# Minibinder design against a Bacillus HK97-gp10 family protein

The target was an HK97-gp10 family putative phage morphogenesis protein from Bacillus.

Target sequence: MGAFLRIEGDMDIEKKIKEIGDRYDSVEENVLLAGGNVAKKSMKNEVPVSDIDHKHIRDDIEVFDVEVIGGKRQVAIAPGKETNWRAKFIERGTSKQPPNPFMTRAMEKAKGDIREAMRQELLKGLGL

Starting binder: QVEVRFSIKDELGPLLLAAAAKIAIRKLIKLAPKVEKKAKKLKKLADKIMKKDDKGEEADPKDVKEAEKLLDELEKVFKEQKKEQ

Structure prediction before any mutation:
């Protein structure tokens, strides 16, 4: 990474849109949810489902609106509180179980679709 | 805890910049014709960035940097023009 080649979209781009075209907050939410829902669907397709009668990780995967640090809004996709600990062991593996990184795999498979869904929603929401 | 996170800027940064530029140009041409030359230059850059994005290509970092500079300049005019109205 060199200073001359960095594409540093200043964190202020989103602030500039808010100041110029006063509807960005609702557009931002819709864009993040569009990408999050694609990621969630991909993750549900990749996660292993056991025969055990308990809450399955697949049914606990949700899209979360993440608290902004440094002024940037994010979305998180993760299993909820009931199953996250099991998902961690599956994703990372243990001393007795090899990793099955279903979350990583889901994101690699869906990255183009995630971006395209976000792109379409952004352009629509901004009237472009 | 395991999770995946992403933001609009990380996924769509240059497209977001180009979109902001187009919105600014649309509003400023109505309010302040004196900035027409800078607005036309920014429009060319935004269009170039959007064409690259439509093809799935990365935008030229020099175009992104110049667009950021011009957008900053036009935003200042926009704020001053709104205060006068």

All structures and binding effects described here were computed, and would need confirming by experiment.

## The binder's strand and helical face

The first mutant was F6H/A19S/D53F. Binder Phe6 had sat among target Gly35, Ala39, Val75, Ile77, Ile114 and Met118, Ala19 had grazed target Leu126 and Leu128, and Asp53 had formed salt bridges with target Arg115 and Arg119. Predicted target engagement fell relative to the starting design, which was kept. No reliable pose emerged, though burying a polar ring or losing the salt bridges could have been costly.

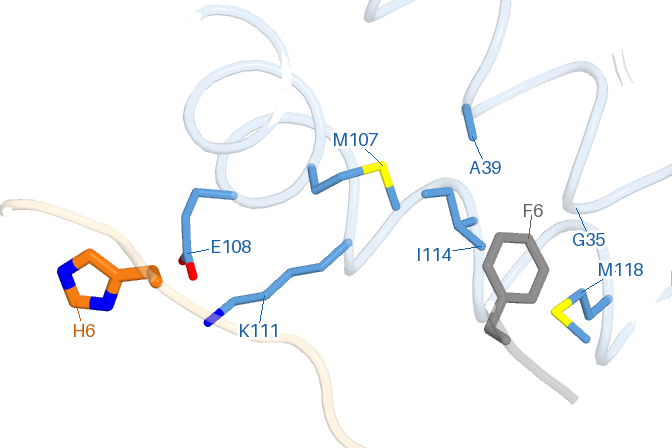
F6H laid onto the earlier pose, with the old side chain gray, the new one orange, and target residues including Ile114 and Met118 blue. These views use one predicted model apiece and draw its polar contacts as dashes; only those that persist from model to model count as bonds in the text.

A20S/D53L changed binder Ala20, which had rested on target Ile17, and again removed the Asp53 charge. Grafting it onto the starting design loosened the predicted grip. The binder could not be placed with confidence, but the substitution of Asp53 in both mutants suggested that its charge mattered.

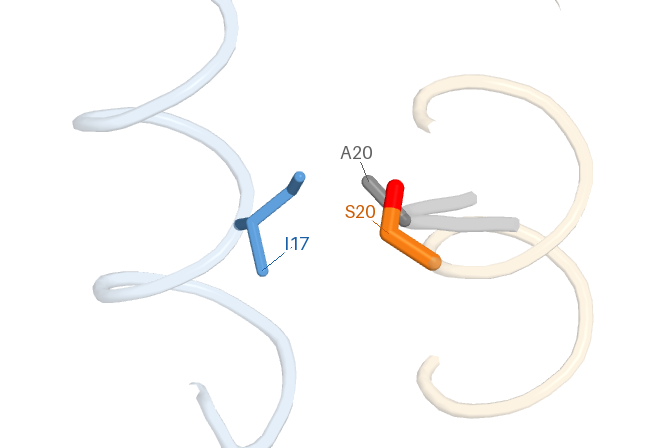
A20S beside target Ile17.

I8T/M50F/E75Y replaced binder Ile8, which had touched target Glu28, Val31 and Leu32; Met50, which had grazed target Leu123; and Glu75, which had paired with target Lys16 but lain near Glu19. The mutant was predicted to be a better binder and became the best design so far. Thr8 hydrogen-bonded to target Glu28, Phe50 met target Leu123, and Tyr75 lay across target Lys16, Glu19 and Ile20, hydrogen-bonding to Glu19. Relief of charge repulsion may have helped, although no substitution was tested alone.

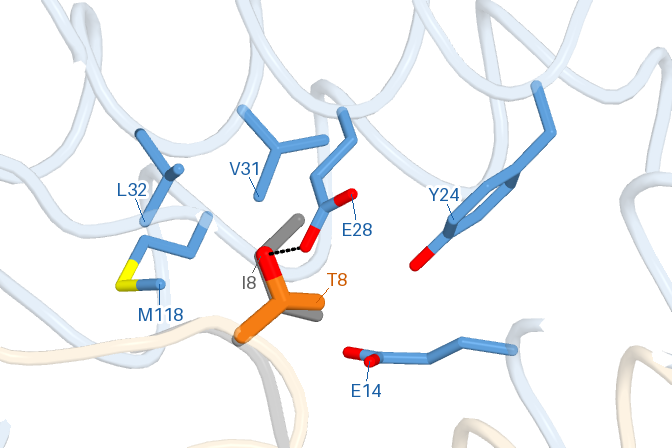
I8T with target Glu28, Val31 and Leu32.

In A24E/D54A/L71K, binder Ala24 had grazed target Ile20, Asp54 had paired with target Arg119, and Leu71 had touched target Met11. Under these substitutions, computed affinity went down, and they were dropped. Glu24 reached target Ile20, but Ala54 and Lys71 made no lasting contact. The pose shifted, and binder Leu16 left target Ile13, Glu14 and Ile17, probably adding to the cost of the lost salt bridge.

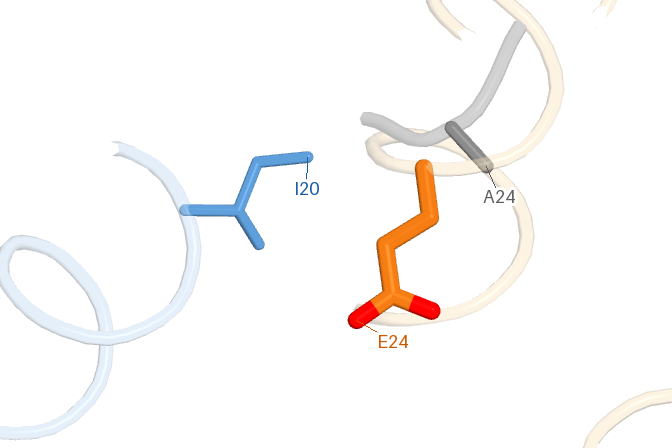
A24E beside target Ile20.

## The first helix and the strand's side chains

L12E/I23L/E58K/P61L altered binder Leu12, which had nestled among target Arg115, Met118, Arg119 and Leu122. Binder Ile23 had touched target Ile20 and Leu126, Pro61 had touched target Leu5, and Glu58 had lacked a steady partner. Following these substitutions, the binder was expected to bind far less tightly, and they were discarded. No dependable pose was found; a charge in the largely nonpolar site of Leu12 was a likely cause.

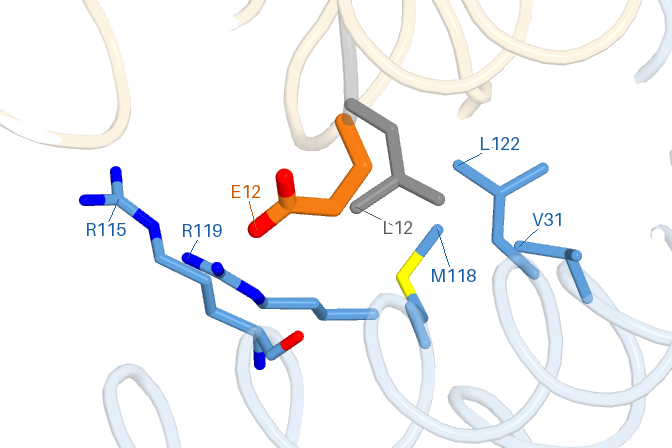
L12E among target Arg115, Met118, Arg119 and Leu122.

R5H/K22E replaced binder Arg5, which had paired with target Glu67 and touched Ile69 and Ala76, and binder Lys22, which had leaned on target Leu128. Predicted binding roughly held, so the best design so far stayed. His5 hydrogen-bonded to target Gln74, perhaps offsetting the lost salt bridge, and Glu22 still touched target Leu128.

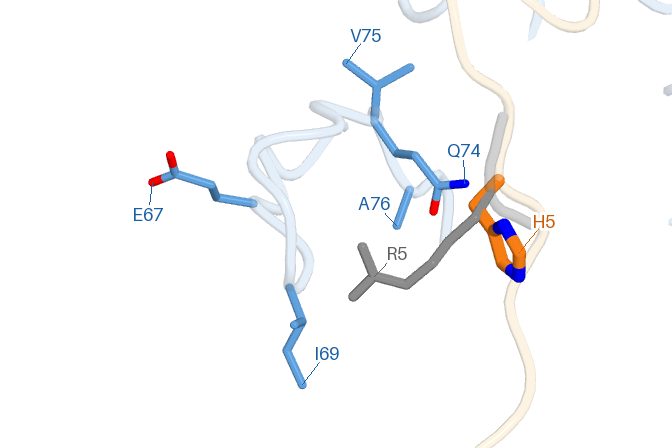
R5H with target Glu67, Ile69, Gln74 and Ala76.

L12D/E58Q/Y75N/K79R revisited the binder's enclosed Leu12 and free Glu58, along with Tyr75, which had covered target Lys16, Glu19 and Ile20, and Lys79, which had paired with target Glu19. Modelled engagement was greatly reduced relative to the best design so far. The pose was uncertain, but an acid at binder position 12 was again a suspect, as was losing the ring at 75.

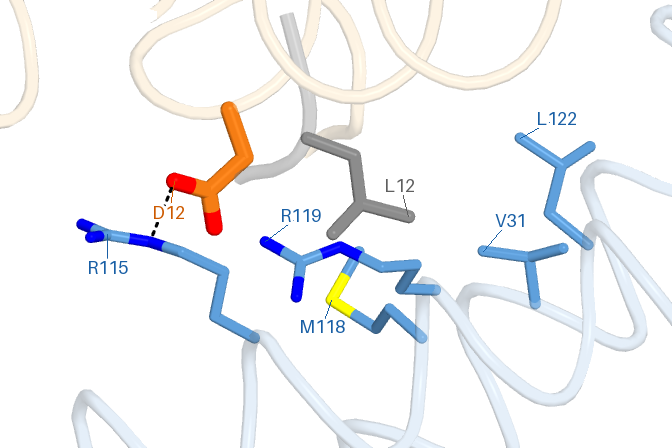
L12D among target Arg115, Met118, Arg119 and Leu122.

In E3I/V4Y, binder Glu3 had only brushed the target, while Val4 had touched target Met43 and Met107 and made a backbone hydrogen bond with Ile77. Adding the pair left the predicted grip about the same, and it was not kept. Ile3 rested on target Ala76 and Ala78. Tyr4 retained the backbone bond and the contact with target Met107, suggesting a tolerant position.

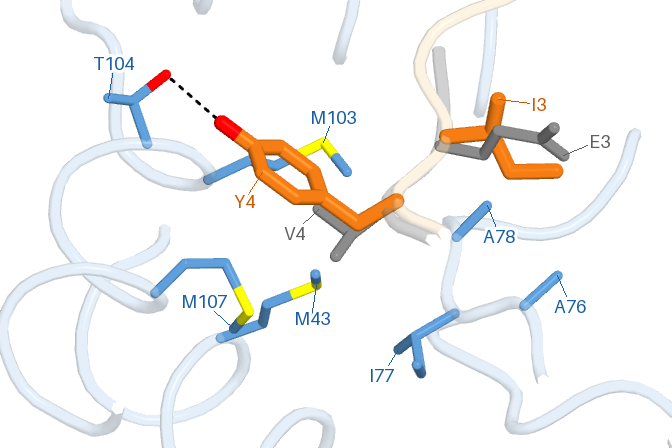
E3I/V4Y with target Ala76, Ile77, Ala78 and Met107.

A19Q/I23V changed binder Ala19, lightly touching target Leu122, Leu126 and Leu128, and binder Ile23, set against target Ile20 and Leu126. Relative to the best design so far, this made a far poorer predicted binder. No trustworthy pose explained it, though glutamine may have crowded the leucines while valine filled less space.

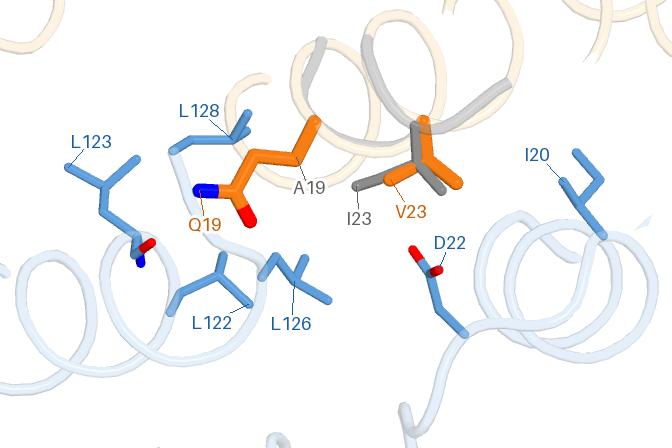
A19Q/I23V with target Ile20, Leu122, Leu126 and Leu128.

## Around target Glu19 and Ile20

I23L/Y75F reshaped binder Ile23, between target Ile20 and Leu126, and removed the Tyr75 hydroxyl, which had bonded to target Glu19. Computed affinity went up, and this became the best design so far. Both new residues kept their predecessors' packing partners, binder Lys82 gained a hydrogen bond to the target Glu19 backbone, and binder Leu15 reached target Leu122. The hydroxyl seemed dispensable, and I23L was unlikely to have caused the earlier loss with L12E.

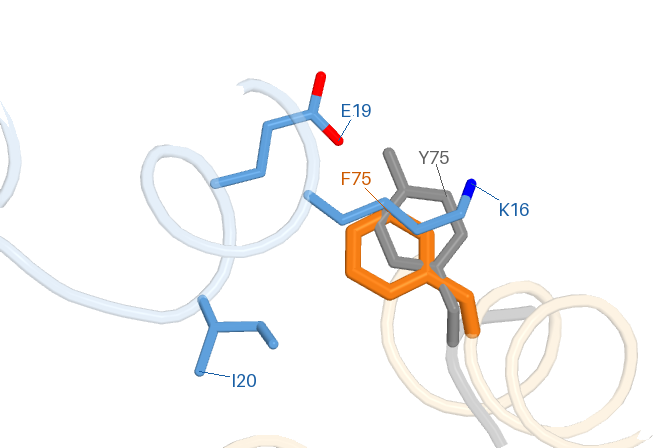
Y75F against target Lys16, Glu19 and Ile20.

In S7R/K27L/F75H, binder Ser7 had skimmed target Lys72 and Gln74, while binder Lys27 and Phe75 had both touched target Ile20. The mutant was expected to bind less tightly and was set aside. Arg7 lay against target Lys72 and Gln74, Leu27 stayed on target Ile20, and His75 hydrogen-bonded to target Glu19. Binder Asp10 lost its salt bridge to target Lys72, possibly disturbed by the new positive charge.

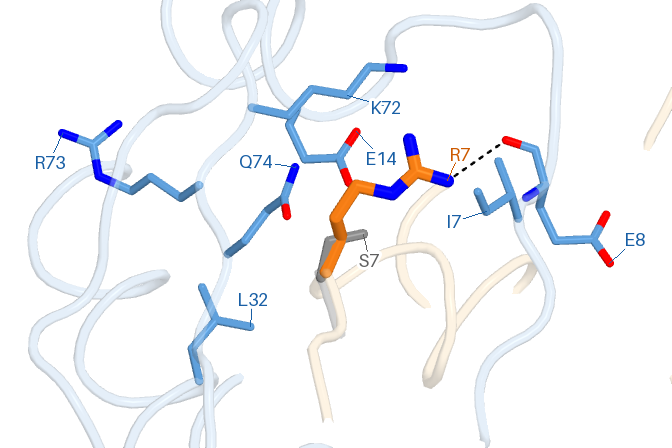
S7R near target Lys72, Arg73 and Gln74.

## Around target Met107 and Met118

V2S/E3G/F6Y/D10R replaced binder Val2, which had contacted target Asn84, Ala87, Lys88 and Met103, along with the binder's peripheral Glu3, its pocketed Phe6, and Asp10, the partner of target Lys72. Predicted binding worsened greatly, and the mutant was dropped. Ser2, Gly3 and Arg10 held no steady contacts. Tyr6 touched target Met107 and Ile114 but lacked the backbone bond to Val75, suggesting that the strand had loosened.

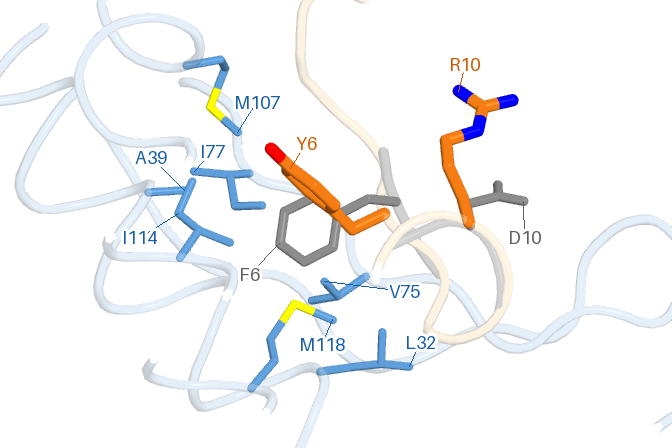
F6Y/D10R with target Val75, Ile77, Met107 and Ile114.

L12F/L23F enlarged two binder leucines, one against target Met118 and Leu122, the other against target Ile20 and Leu126. Computed engagement fell far below that of the best design so far. The complex could not be modelled reliably; either ring may have been too bulky.

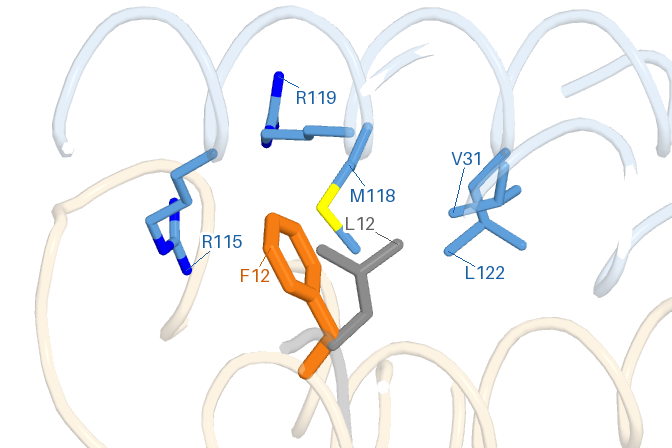
L12F among target Arg115, Met118, Arg119 and Leu122.

In V4T/A24T/F75E, binder Val4 had touched target Met43, Met103 and Met107, Ala24 had grazed target Ile20, and Phe75 had covered target Lys16, Glu19 and Ile20. Grafting these onto the best design so far loosened its predicted grip. Thr4 kept the strand pairing, and Thr24 remained marginal. Glu75 paired with target Lys16 but again sat near Glu19, and binder Phe78 lost contacts there, making repulsion a plausible cause.

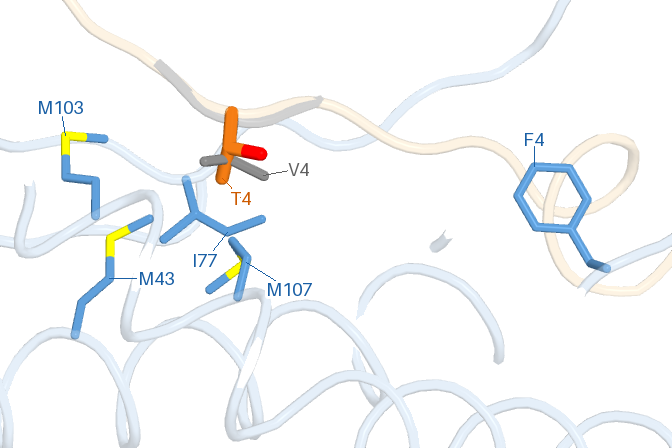
V4T with target Met43, Ile77, Met103 and Met107.

E11D/R26L shortened binder Glu11, which had touched target Met118 and bonded to Arg115, and replaced binder Arg26, which had bonded to the target Gly127 backbone. The result was a far poorer predicted binder and was not kept. Asp11 retained its hydrogen bond but left target Met118, and Leu26 merely brushed target Leu128. Binder Leu12 also lost target Arg119 and Leu122, so the helix probably sat less snugly.

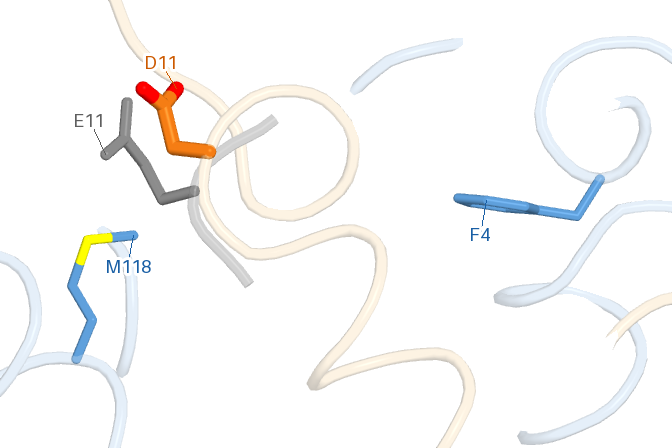
E11D with target Phe4 and Met118.

V4A/A24L/F75Y/K79M changed binder Val4, against the target methionines; Ala24 and Lys79, which had grazed target Ile20 and Glu19 respectively; and Phe75, which had covered both. Modelled affinity went up, and the mutant was carried forward. Ala4 kept the backbone bond, Leu24 packed against target Ile20, Tyr75 kept the ring's contacts, and Met79 stayed marginal. Binder Lys82 gained a salt bridge with target Glu19. That bridge and the Leu24 packing may have helped, but their shares could not be separated.

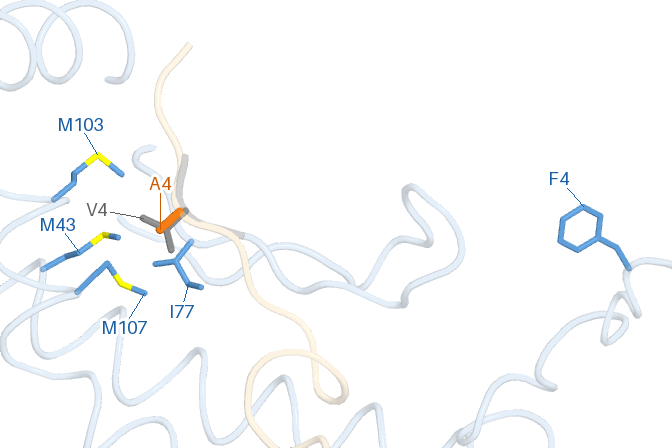
V4A with target Met43, Ile77, Met103 and Met107.

## The whole interface

The best design overall carried V4A/I8T/I23L/A24L/M50F/E75Y/K79M. It was predicted to bind far better than the start, with a confidently modelled interface.

Final binder: QVEARFSTKDELGPLLLAAAAKLLIRKLIKLAPKVEKKAKKLKKLADKIFKKDDKGEEADPKDVKEAEKLLDELYKVFMEQKKEQ

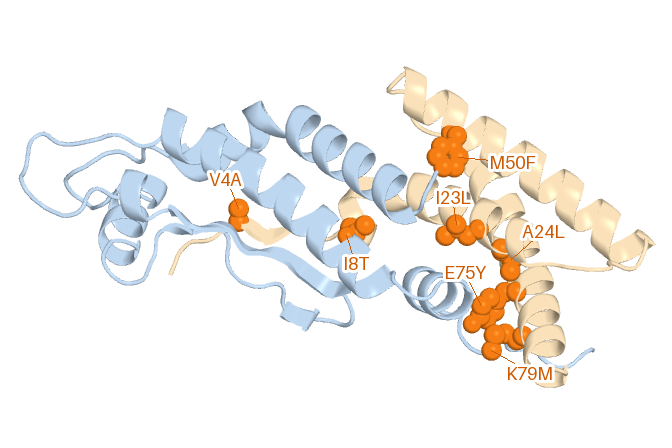
The final complex, with the target pale blue, the binder pale orange, and side chains that differ from the start as orange spheres.

The predictions favored a binder strand paired with target Val75 and Ile77, with Phe6 in the nonpolar pocket and some freedom at position 4. On the first helix they favored Glu11 and Leu12 against target Met118, Leu16 against target Ile17, alanines at 19 and 20, and leucines at 23 and 24 facing target Leu126 and Ile20. They also favored tyrosine or phenylalanine at binder position 75, and complementary charges: binder Asp10 with target Lys72, Asp53 and Asp54 by target Arg115 and Arg119, and Lys82 with target Glu19.

Because substitutions always came in groups, each preference remained an inference. Predicted binding suffered in mutants with an acid or a bulky ring at binder position 12, a polar ring at 6, an acid facing target Glu19, or the loss of an aspartate beside the target arginines.